The starting design is a nanobody (VHH) that has no settled position on its target, a DUF1292 domain-containing protein. All structures and outcomes here are computed predictions, and none has been confirmed by experiment.

Target sequence: MIRYGDEAWAELKFTKFAYKIEKRDNQWVDVYLTVETAEATPLPLDIIDFKIMVICTHEGHPIQLVTLDEDCDCEYQLTEWEKDQINAFIRSAEINEAIKTKASLVE

Starting binder: DVQLVESGGGLVQAGGSLRLSCAASGFTFSSHDMYWGRQAPGKGREWVSGISSSGSYTAYASSVKGRFTISRDNAKNTLYLQMNNLKPEDTALYYCARINVHKPGSDYWGQGTQVTVSS

Numbering runs sequentially along each chain and follows no antibody scheme. Residues belong to the binder unless assigned to the target. Each mutant is made from and compared with the template, the best design so far.

## Mutant 1

Ile99 and Pro104 lie in CDR3, with no reliable target partners. Is the predicted effect of p.Ile99Thr with p.Pro104Trp on affinity positive, negative, or null?

Result: Negative, so the template stays. The binder's placement remains uncertain, and neither edit can be blamed individually.

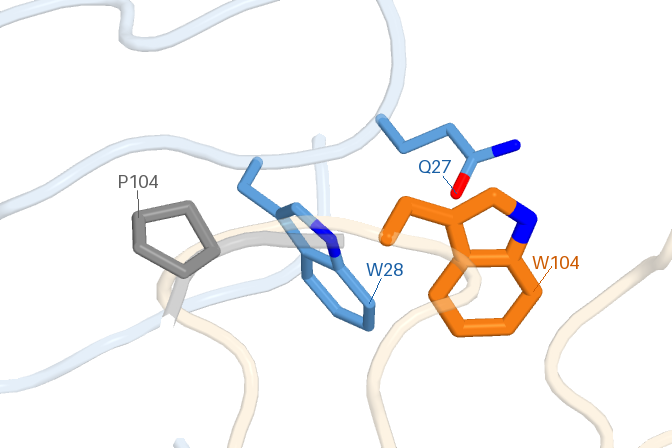
The p.Pro104Trp edit near target Gln27 and Trp28, with the old binder laid onto the new pose, the old side chain gray, the new one orange and target residues blue. Dashes in these pictures mark polar contacts in a single prediction; the text goes by what most predictions agree on, which may be fewer bonds.

## Mutant 2

Ile99 has no established contacts. True or false: p.Ile99Pro would cost the binder some predicted binding.

Result: True, and the edit is dropped. No clear pose emerges. Proline restricts the backbone and removes its amide hydrogen, which may distort the start of CDR3.

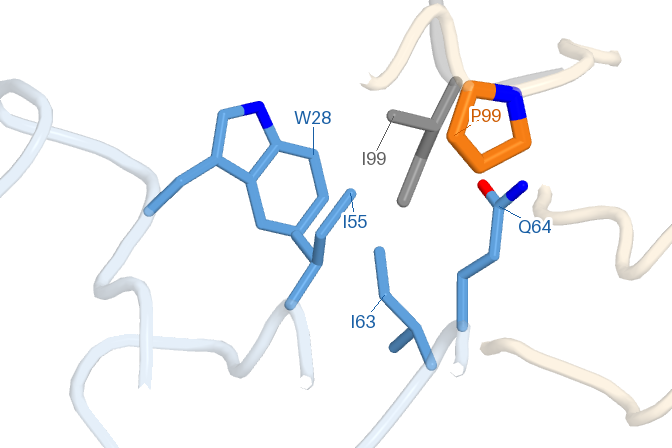
The p.Ile99Pro edit with target Trp28, Ile55, Ile63 and Gln64.

## Mutant 3

Thr58, in CDR2, has no known partner. Does p.Thr58Gln improve or worsen modelled binding?

Result: Neither; it looks neutral and is not kept. The longer polar side chain leaves the pose unresolved.

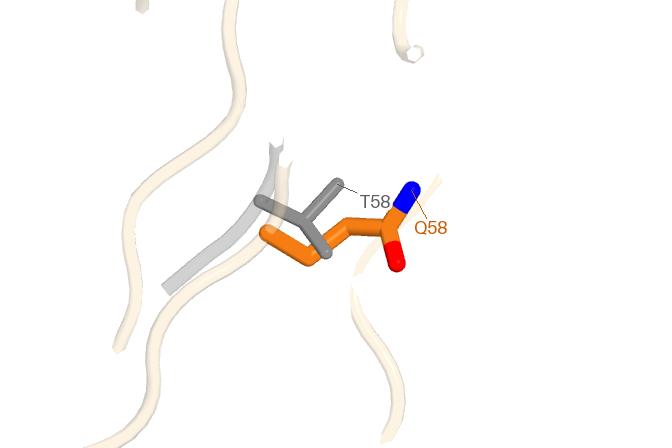
The p.Thr58Gln edit, with no target residue close enough to draw.

## Mutant 4

Neither Asn100 nor Pro104 in CDR3 has dependable contacts. Is the computed effect of p.Asn100Glu with p.Pro104Glu on affinity positive, negative, or null?

Result: Negative, so the template stays. The added negative charge may be unwelcome, but there is no reliable pose to support that explanation.

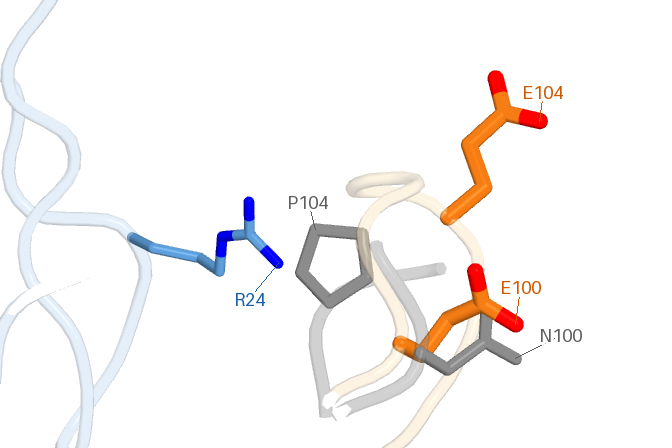
The p.Asn100Glu and p.Pro104Glu edits with target Arg24.

## Mutant 5

Ile99 still has no defined partner. True or false: p.Ile99Trp would weaken predicted binding.

Result: True, and the edit is discarded. Placement stays uncertain. Both residues are hydrophobic, which suggests that size or shape also matters here.

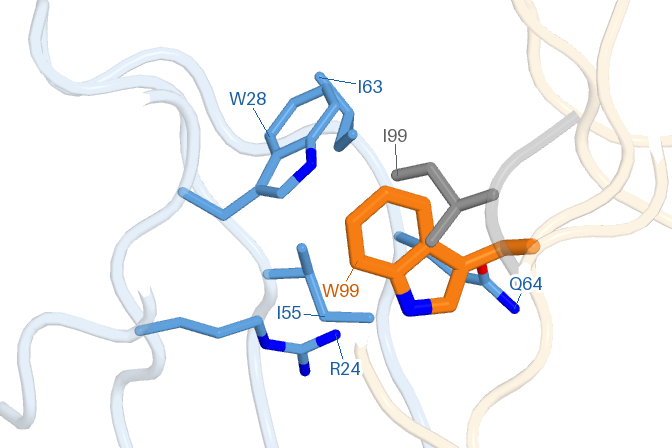
The p.Ile99Trp edit with target Arg24, Trp28, Ile55, Ile63 and Gln64.

## Mutant 6

Ser31, in CDR1, has no assignable contacts. Does p.Ser31Lys improve or worsen expected binding?

Result: Neither, so serine stays. A long, positively charged side chain here does not settle the binder onto the target.

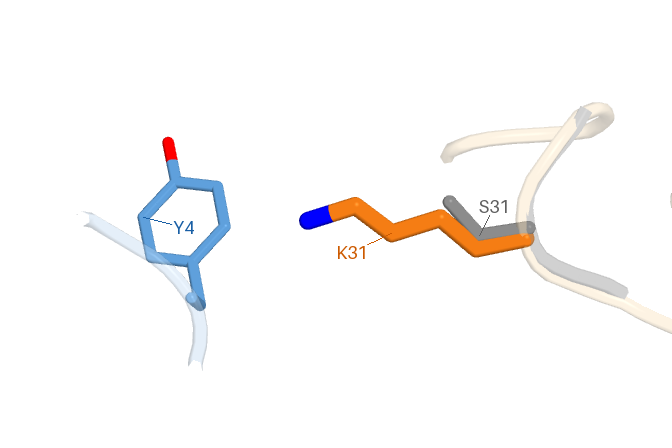
The p.Ser31Lys edit with target Tyr4.

## Mutant 7

Asp107, late in CDR3, has no established partner. Is the predicted effect of p.Asp107Ile on affinity positive, negative, or null?

Result: Negative, so aspartate stays. The pose remains doubtful, and contacts cannot explain the cost of trading a carboxylate for a hydrocarbon.

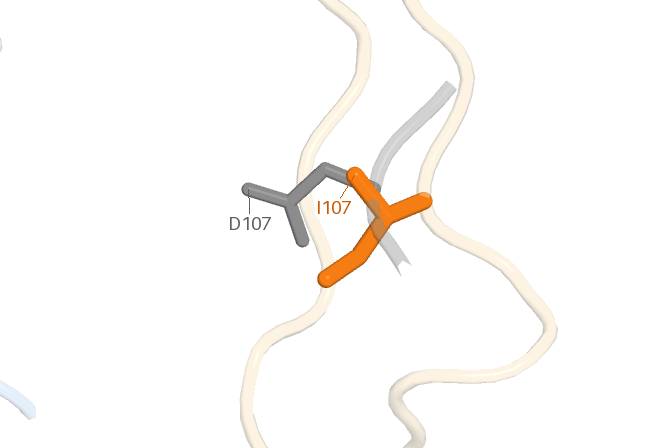
The p.Asp107Ile edit, with the old binder laid onto the new pose and no target residue near enough to draw.

## Mutant 8

Asp33, in CDR1, has no dependable contacts. True or false: p.Asp33Ser would cost the binder some predicted binding.

Result: False; predicted binding rises greatly, and this mutant becomes the template. The binder now takes a definite position. Ser33 rests against target Ile63 and Gln64, hydrogen bonding to the backbone of the former and, through its own backbone and side chain, to the latter. A small neutral residue probably allows a close approach to this target strand, where a carboxylate would be costly to bury.

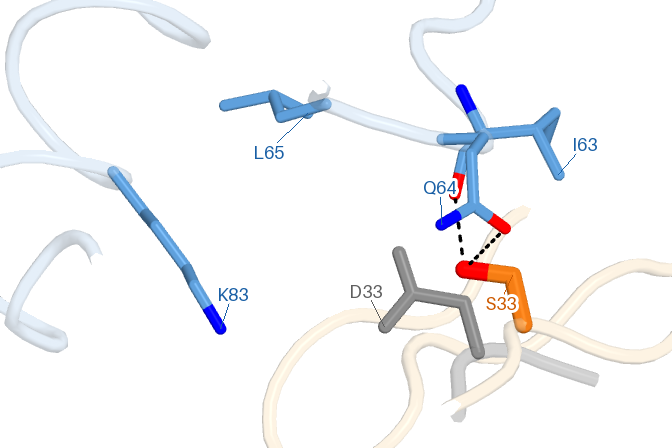
The p.Asp33Ser edit with target Ile63, Gln64, Leu65 and Lys83.

## Mutant 9

His32, in CDR1, only grazes target Gln64. Does p.His32Tyr improve or worsen modelled binding?

Result: Neither, and histidine stays. Tyrosine grazes the same residue, suggesting that neither ring contributes much.

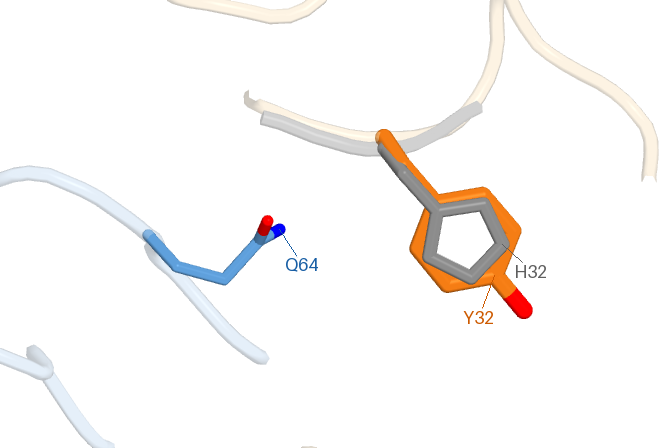
The p.His32Tyr edit with target Gln64.

## Mutant 10

In CDR3, His102 hydrogen bonds to target Asp73, and Pro104 lies against target Arg24. Is the computed effect of p.His102Tyr with p.Pro104Leu on affinity positive, negative, or null?

Result: Negative, so both are dropped. Tyr102 keeps the bond to target Asp73, but Leu104 finds no lasting contact and Gly105 loses its backbone hydrogen bond to target Asp25. Elsewhere, Tyr57 meets target Arg91, while Lys103 gains a salt bridge to target Glu22 and a hydrogen bond to target Tyr32. These gains may fail to offset losing proline's packing and rigidity, though the edits are not tested separately.

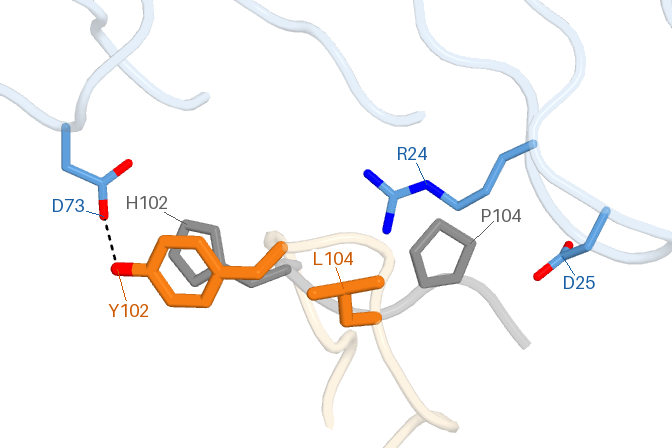
The p.His102Tyr and p.Pro104Leu edits with target Arg24, Asp25 and Asp73.

## Mutant 11

Ser31 makes no consistent contact with the target. True or false: p.Ser31Asn would reduce expected binding.

Result: False; predicted binding is about the same, and the template stays. Asparagine also finds no lasting partner, which probably explains the neutral outcome.

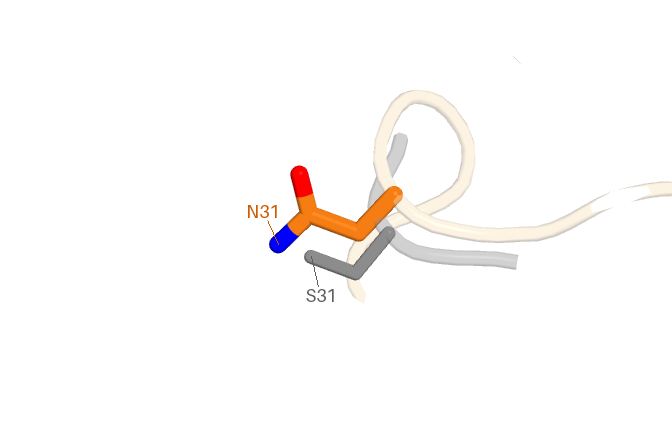
The p.Ser31Asn edit, with no target residue close enough to draw.

## Mutant 12

In CDR1, Ser33 bonds with target Ile63 and Gln64, while Tyr35 touches target Gln27 and Trp28 and hydrogen bonds to that glutamine. Does p.Ser33Glu with p.Tyr35Phe improve or worsen predicted binding?

Result: It worsens it greatly, and neither edit is kept. Glu33 touches target Gln64 and bonds to its backbone but loses target Ile63. Phe35, lacking the hydroxyl, retains only target Trp28. Tyr57 and Ala59 also lose contact with target Pro62 and His61, respectively. A larger, acidic residue at 33 may push the binder off the strand, although the missing hydroxyl could contribute too.

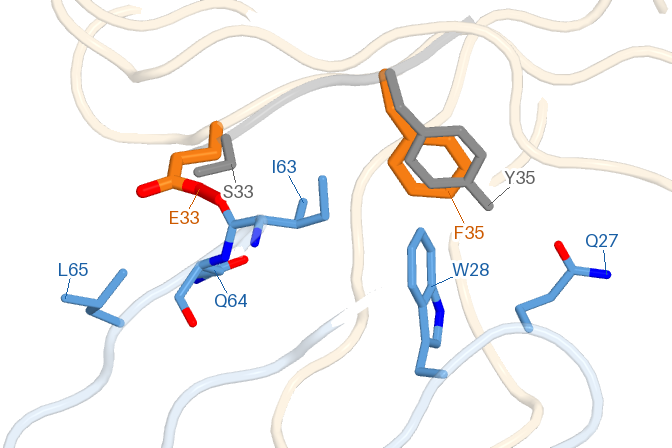
The p.Ser33Glu and p.Tyr35Phe edits with target Gln27, Trp28, Ile63, Gln64 and Leu65.

## Mutant 13

Ser52 in CDR2 has no regular partner, and the backbone of Gly105 in CDR3 hydrogen bonds to target Asp25. Is the modelled effect of p.Ser52Asn with p.Gly105Asn on affinity positive, negative, or null?

Result: Positive, and both edits enter the template. Asn52 brushes target Glu80, and Asn105 keeps the backbone bond. The amides may fit these polar edges more fully, but the contacts change too little to explain the gain or credit either edit.

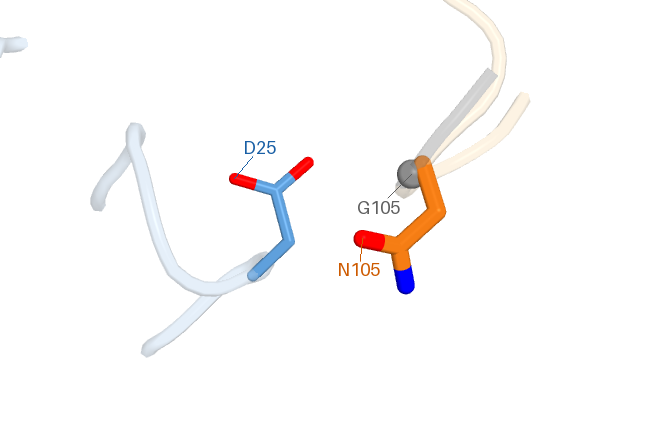
The p.Gly105Asn edit with target Asp25.

## Mutant 14

Ser53 in CDR2 lightly touches target Lys83, while Ile99 nestles against target Trp28, Ile55 and Ile63. True or false: p.Ser53Phe with p.Ile99Phe would cost the binder some predicted binding.

Result: True; the predicted loss is large, and the template stays. The binder no longer has a definite pose. Phe99 may overfill the hydrophobic patch, consistent with tryptophan's earlier result, but Phe53 could also crowd the interface.

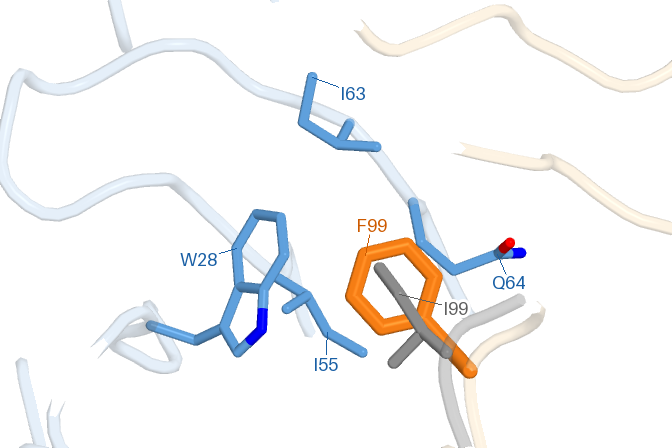
The p.Ile99Phe edit with target Trp28, Ile55, Ile63 and Gln64.

## Mutant 15

Tyr57 in CDR2 rests on target Pro62, and Pro104 on target Arg24. Does p.Tyr57Ile with p.Pro104Gln improve or worsen computed binding?

Result: It worsens it sharply, so both are dropped. Ile57 only skims target Pro62 and Asn87, and Gln104 has no stable partner. Ser54, His102 and Asn105 lose their hydrogen bonds to target Glu80, Asp73 and Asp25, respectively, although Lys103 gains a salt bridge to target Glu22 and contact with target Arg24. Removing both the broad aromatic ring and the rigid proline plausibly loosens both loops.

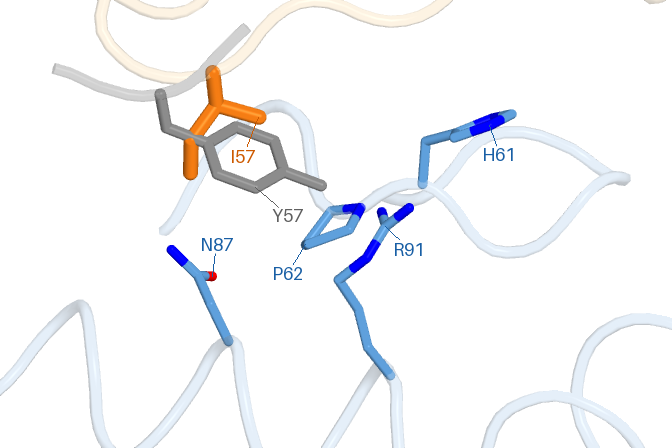
The p.Tyr57Ile edit with target His61, Pro62, Asn87 and Arg91.

## Mutant 16

In the current template, His32 still just reaches target Gln64. Is the predicted effect of p.His32Tyr on affinity in this setting positive, negative, or null?

Result: Null, and histidine stays. Tyrosine makes the same marginal contact, again suggesting a peripheral position.

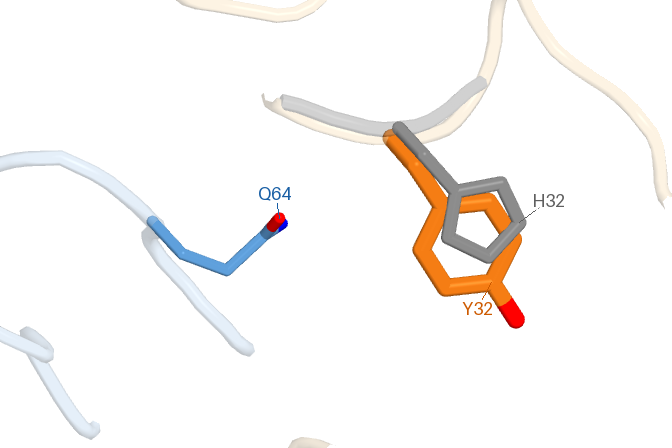
The p.His32Tyr edit beside target Gln64.

## Mutant 17

Ser33 sits against target Ile63 and Gln64 and hydrogen bonds to both. True or false: p.Ser33Gly would weaken modelled binding.

Result: False; modelled binding improves, and this mutant becomes the template. Gly33 keeps only its backbone hydrogen bond to target Gln64, and framework Trp47 loses contact with target His61 and Ile63. However, new hydrogen bonds join the Ser31 backbone to target Gln64, Ser53 to target Lys83, and Tyr57 to target His61. Removing the side chain probably lets CDR1 and CDR2 seat better. Serine's earlier benefit may therefore owe more to removing aspartate than to adding a hydroxyl.

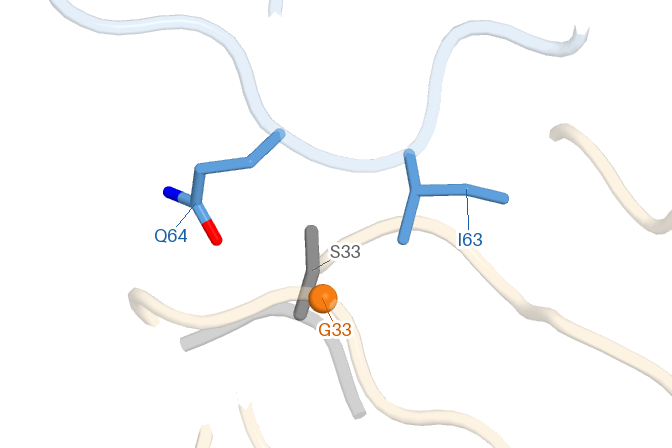
The p.Ser33Gly edit with target Ile63 and Gln64.

## Mutant 18

Ile99 contacts target Trp28, Ile55 and Ile63, and Pro104 contacts target Arg24. Does p.Ile99Tyr with p.Pro104Tyr improve or worsen expected binding?

Result: It worsens it greatly, and neither edit is kept. The binder's placement becomes uncertain. Aromatic bulk at 99 and the loss of proline at 104 are both plausible causes.

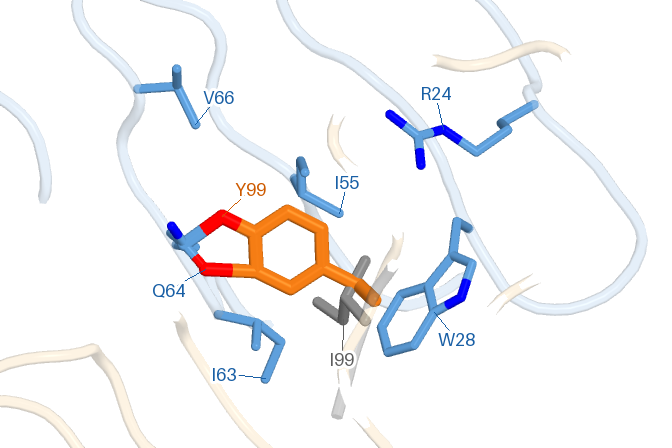
The p.Ile99Tyr edit with target Arg24, Trp28, Ile55, Ile63, Gln64 and Val66.

## What the predictions favor

The best design is mutant 17, which differs from the start by p.Asp33Gly, p.Ser52Asn and p.Gly105Asn. It has a confidently modelled interface and is predicted to bind far better than the starting design.

Final binder: DVQLVESGGGLVQAGGSLRLSCAASGFTFSSHGMYWGRQAPGKGREWVSGINSSGSYTAYASSVKGRFTISRDNAKNTLYLQMNNLKPEDTALYYCARINVHKPNSDYWGQGTQVTVSS

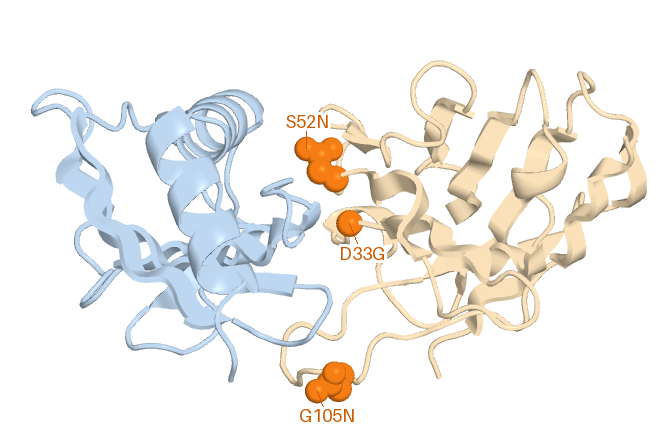
The whole final complex, with the target pale blue, the binder pale orange and side chains that differ from the start as orange spheres.

The predictions most clearly favor a tiny, uncharged residue at binder position 33, with glycine ahead of serine, where the CDR1 backbone hydrogen bonds to target Gln64. They also favor isoleucine at 99, a branched aliphatic side chain against target Trp28, Ile55 and Ile63. Asparagines at 52 and 105 are favored as a pair.

Tyr35 on target Trp28, Tyr57 on target His61, Pro62 and Arg91, and Pro104 on target Arg24 appear worth keeping, although each is replaced only alongside another edit. Other modelled contacts are untested: Val101 supplies a small hydrophobe against target Ile55, Gln64 and Val66, Trp47 covers target Gln27 and Thr57, and Ser54 hydrogen bonds to target Glu80.

The edits tried at 31, 32 and 58 make little difference. The predictions disfavor an acidic residue at 33, proline or aromatic bulk at 99, and isoleucine in place of Asp107, which hydrogen bonds to target Trp28 in the final model despite lying near the like charge of target Asp25.